# Substitutions in a minibinder against a heavy-metal-associated domain protein

The target was a heavy-metal-associated domain-containing protein from Flavobacteriaceae; the sequence used may be a single domain of it.

Target sequence: MELISENVIPGNHGKIFATNAENKEQLEHIKKLVLEVPGIQHVEIKHETYPREFIVYTTTLVSIIEIEKAVNRTGLNAIPKTTFVL

Starting minibinder, 68 residues: NNDDDDDSLSDERIRRLFIAIIFALLGLLKNGIMSKKTVIRMLKRLRNMAKDSEIRRYISRKIRRLSQ

The site centred on target strand residues A18 and I79, bordered by P51, N77 and the charged K15, E68 and K81. The binder met it mainly through helices 1 and 3. All structures and effects described here were predicted by a model, and none was tested experimentally.

## E54Q

Binder E54, in helix 3, formed a salt bridge with target K15 and lay against P80. With glutamine, predicted affinity was about the same, and the starting design was kept. Q54 hydrogen-bonded to the target E6 backbone and touched P80, K81 and T82, perhaps offsetting the lost bridge.

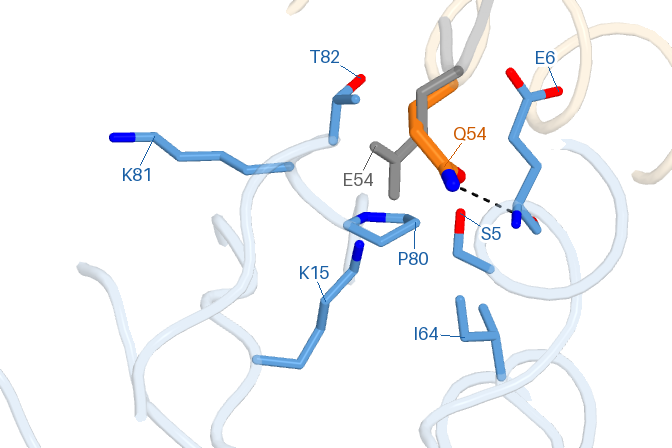
E54Q, with the old side chain gray, the new one orange, and target residues including E6, K15 and P80 blue. Dashes in these pictures mark polar contacts in a single prediction; the text goes by what most predictions agree on, which may be fewer bonds.

## R15E

Binder R15, in helix 1, only grazed target K81. The glutamate variant was more likely to bind, by the model, and became the best design so far. E15 made only marginal contact with K81 and T82, but may have relieved repulsion from the lysine. Binder R16 and I19 also gained contact with target P51, while E12 lost its salt bridge to K81.

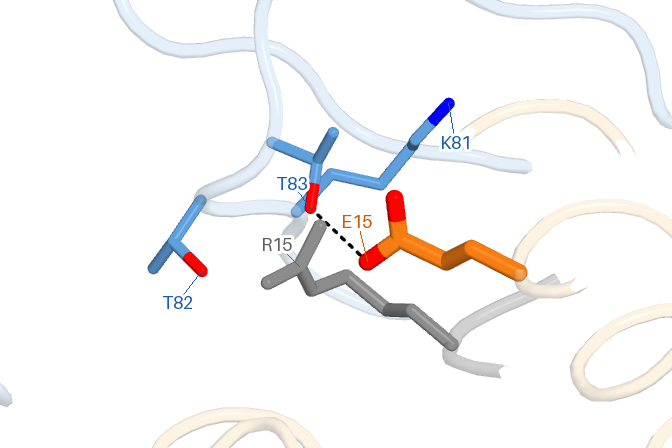
R15E beside target K81, T82 and T83.

## L26R

Binder L26, in helix 1, rested against target N77. Arginine decreased predicted affinity sharply and was dropped. R26 kept the contact and added a hydrogen bond to N77, so the contacts did not readily explain the loss. Confining a charged group there may have been costly.

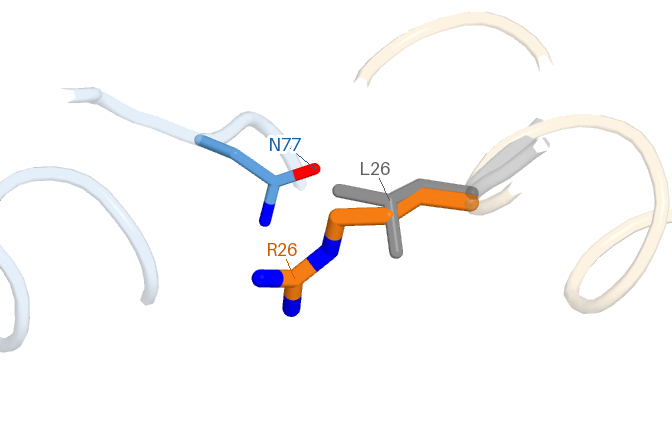
L26R beside target N77.

## R61Y

In the best design so far, R61 of helix 3 formed salt bridges with target E6 and E68 and touched I65. The tyrosine variant was far less likely to bind, by the model, and was discarded. Y61 lay against I65 and E68 without the bridges, suggesting that this acidic patch favored a positive charge.

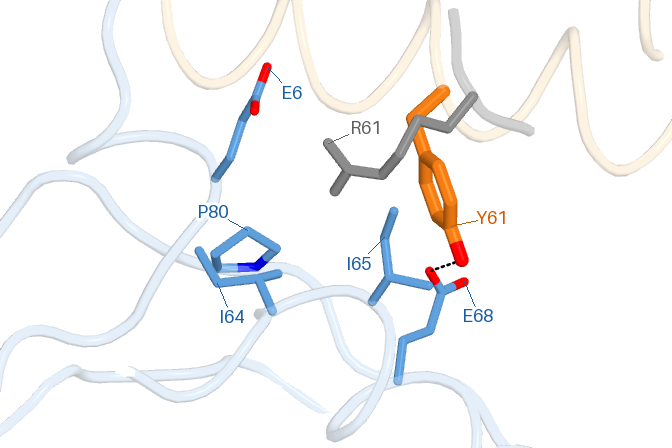
R61Y among target E6, I65 and E68.

## R16K

Binder R16, in helix 1, lay along target loop residues T49, Y50 and P51. Lysine left predicted affinity essentially unchanged, so arginine stayed. K16 exchanged that packing for a hydrogen bond to the Y50 backbone, apparently an even trade.

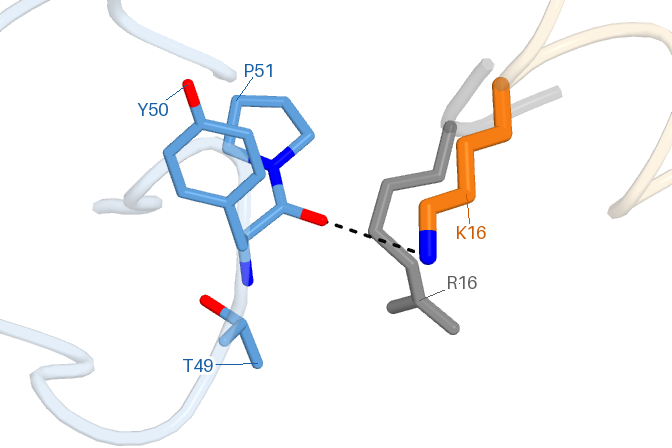
R16K at target T49, Y50 and P51.

## L9R

Binder L9, early in helix 1, had no persistent target contact. The arginine variant was about as likely to bind, by the model, and was not adopted. R9 did not engage the target either, which probably explained the indifference.

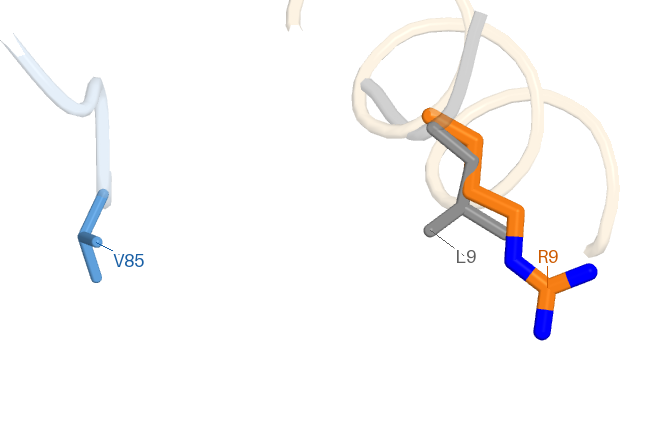
L9R with target V85.

## D52N

Binder loop residue D52 touched and hydrogen-bonded to target T82. Predicted affinity increased with asparagine, which joined R15E in the best design so far. N52 only brushed T82, but binder E15 gained a hydrogen bond to the T82 backbone, and I19 shifted from target P51 back to I79. Removing a nearby negative charge may have let E15 settle there.

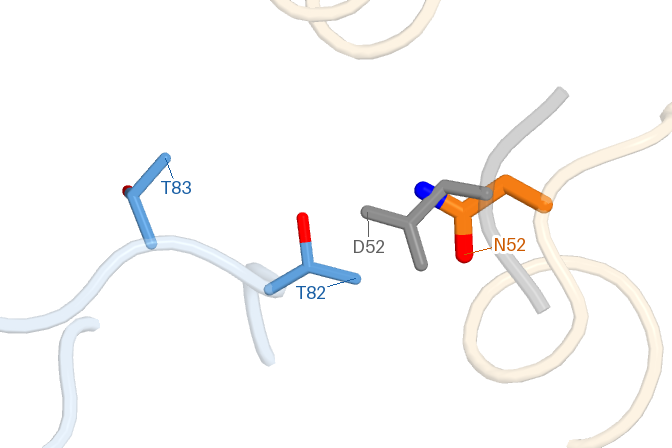
D52N beside target T82 and T83.

## E15N

Binder E15 now touched target K81 and hydrogen-bonded to the backbone and side chain of T82. Asparagine decreased predicted affinity and was set aside. N15 held no lasting contact, probably because it was too short to reach this loop.

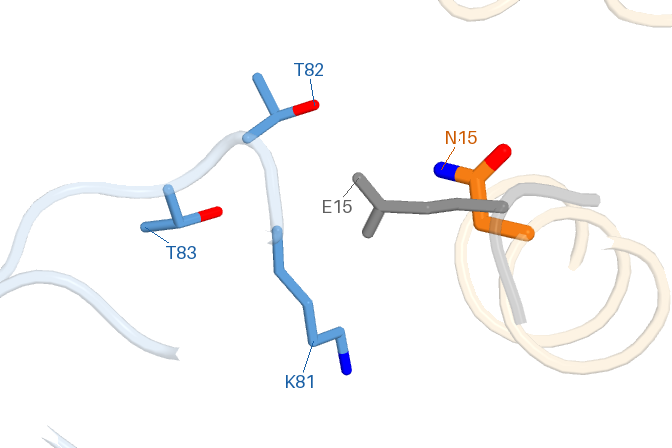
E15N near target K81, T82 and T83.

## K30P/E54F/R65Y

Binder K30, in helix 1, hydrogen-bonded to the target G75 backbone. In helix 3, E54 paired with target K15, and R65 skimmed I65 and N72. The combined variant was less likely to bind, by the model, and was not kept. P30 and Y65 lacked stable contacts, while F54 spread over target E6, K15, P80, T82 and F84. Lost polar bonds or a proline in a helix could have outweighed that packing, but no substitution was isolated.

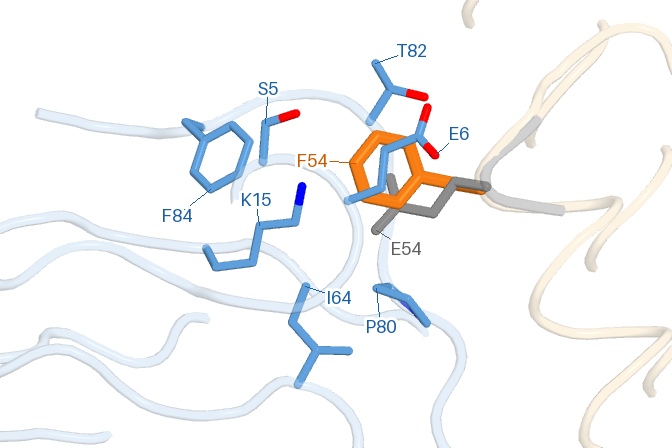
E54F among target E6, K15, P80, T82 and F84.

## I22L

Binder I22, in helix 1, sat against target I79. Predicted affinity decreased with leucine, so isoleucine remained. L22 still met I79, but binder E15 lost its hold on K81 and T82. The different branching may have shifted how the helix sat on the target.

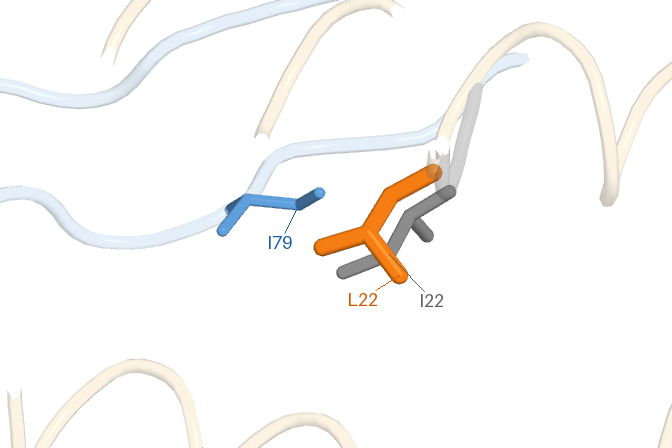
I22L against target I79.

## E12K/E15Y/R61S

Binder E12, in helix 1, lightly touched target K81, E15 engaged K81 and T82, and R61 met I65 and paired with E68. Together the substitutions greatly decreased predicted affinity and were discarded. K12 lost contact, Y15 touched K81 and hydrogen-bonded to the P80 backbone, and S61 scarcely reached I65 and E68. The missing salt bridge echoed R61Y, although the other substitutions could also have contributed.

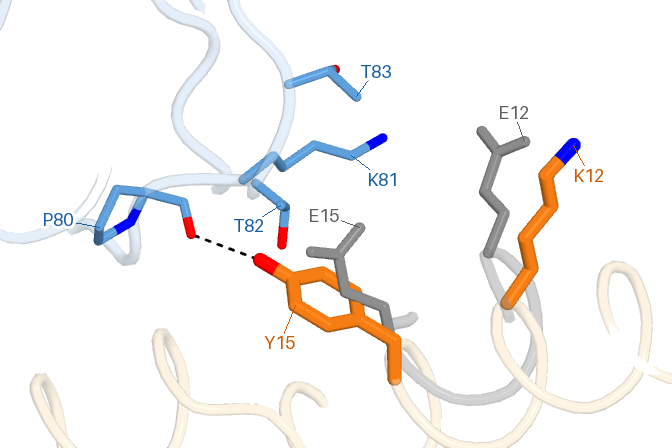
E12K/E15Y near target P80, K81 and T82.

## F23I

Binder F23, in helix 1, covered target A18, T19, N20, P51, N77 and I79. Isoleucine made the design less likely to bind, by the model, and was not retained. I23 reached only N20, P51 and I79, and binder K30 lost its bond to G75. The smaller side chain probably could not replace the ring's broad surface.

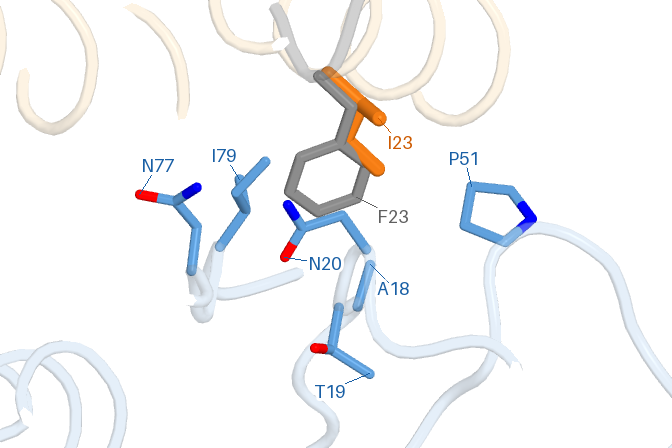
F23I among target A18, T19, N20, P51, N77 and I79.

## Y58N

Binder Y58, in helix 3, leaned on target E68 and I79. With asparagine, predicted affinity decreased, and tyrosine was kept. N58 touched I79 and P80 and hydrogen-bonded to the P80 backbone, but no longer met E68. The new bond apparently did not repay the lost aromatic packing.

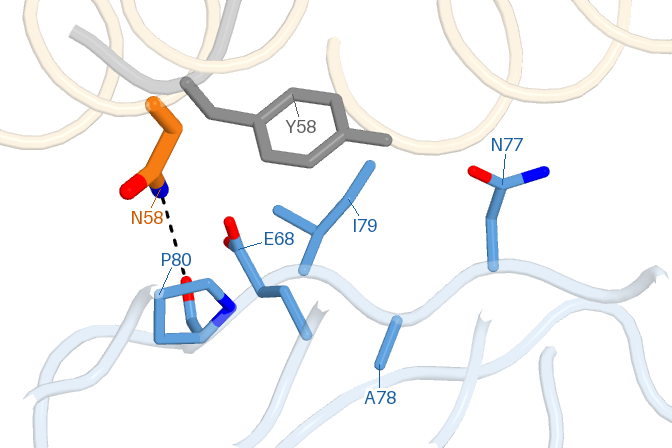
Y58N near target E68, I79 and P80.

## S8A/E15Q/A20I

In binder helix 1, S8 and A20 had no consistent target contacts, while E15 engaged K81 and T82. Predicted affinity increased, and all three substitutions entered the best design so far. A8 met target L86, and I20 lay against Y50 and P51. Q15 kept the K81 contact and the T82 backbone bond and also reached F84. Wider nonpolar contact plausibly helped, though no single substitution could be credited.

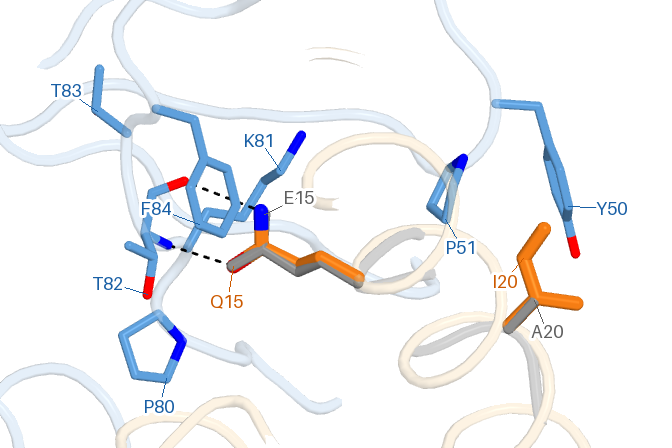
E15Q/A20I with target Y50, P51, K81, T82 and F84.

## E12Q

Binder E12 had by now regained its salt bridge with target K81. Glutamine made little difference to predicted affinity and was not carried forward. Q12 touched target F84 instead, suggesting that the bridge was dispensable or that the new contact compensated.

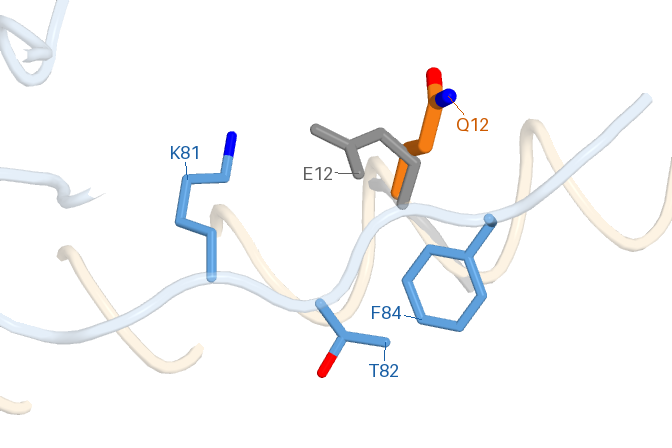
E12Q near target K81, T82 and F84.

## I19V/F23I/R57L

In binder helix 1, I19 touched target A18, I79 and K81, and F23 covered its broad patch. R57, in helix 3, grazed target E6. This variant was much less likely to bind, by the model, and was dropped. V19 retained only I79, I23 again lost A18, T19 and N77, and L57 lay against E6. Shrinking neighboring central side chains probably left the interface underfilled, but only F23I had been tried alone.

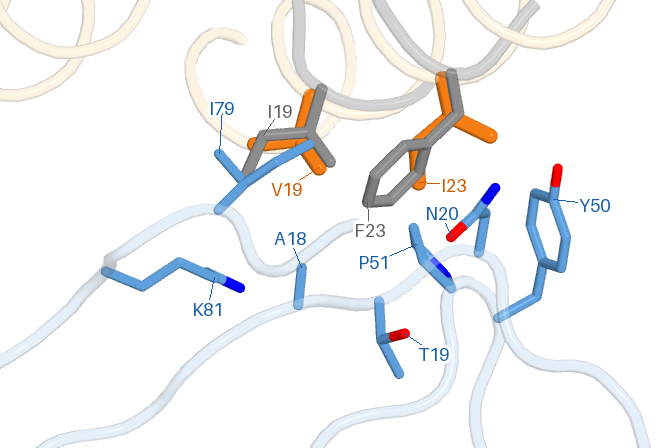
I19V/F23I over target A18, N20, P51, I79 and K81.

## The final design

The best design overall carried S8A/R15Q/A20I/D52N and was far more likely to bind, by the model, than the starting design.

Final sequence: NNDDDDDALSDERIQRLFIIIIFALLGLLKNGIMSKKTVIRMLKRLRNMAKNSEIRRYISRKIRRLSQ

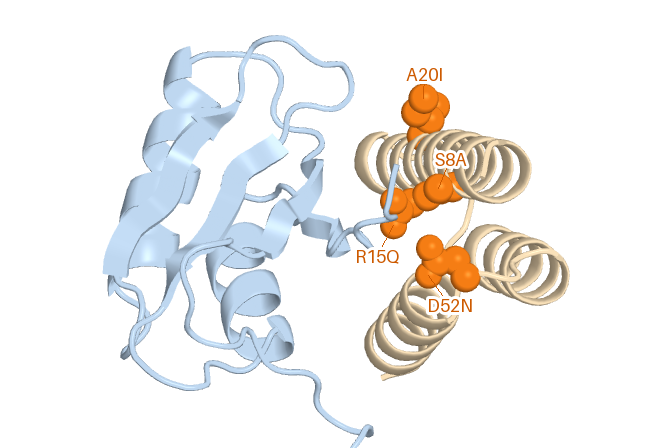
The final complex, with the target pale blue, the binder pale orange and side chains that differ from the start as orange spheres.

## What this target wants from a binder

The predictions favored a well-filled hydrophobic centre over target A18 and I79, built from binder I19, I22, F23 and Y58. Aromatic rings at 23 and 58 and isoleucine at 22 each outperformed the alternative tried; the evidence for I19 came from its contacts and a combined variant.

Around that centre, they favored arginine at binder position 61, facing target E68, and glutamate or glutamine at 15, long enough to hydrogen-bond to target T82. Neutral asparagine was preferred to aspartate at 52. Binder A8 and I20, introduced together with Q15, extended nonpolar contact to target L86, Y50 and P51. Binder positions 9, 12, 16 and 54 tolerated the single substitutions tried.

The predictions argued against shrinking the central side chains, shortening residue 15, removing the charge at 61 or placing arginine at 26. An added hydrogen bond did not by itself signal higher predicted affinity, as L26R and Y58N showed.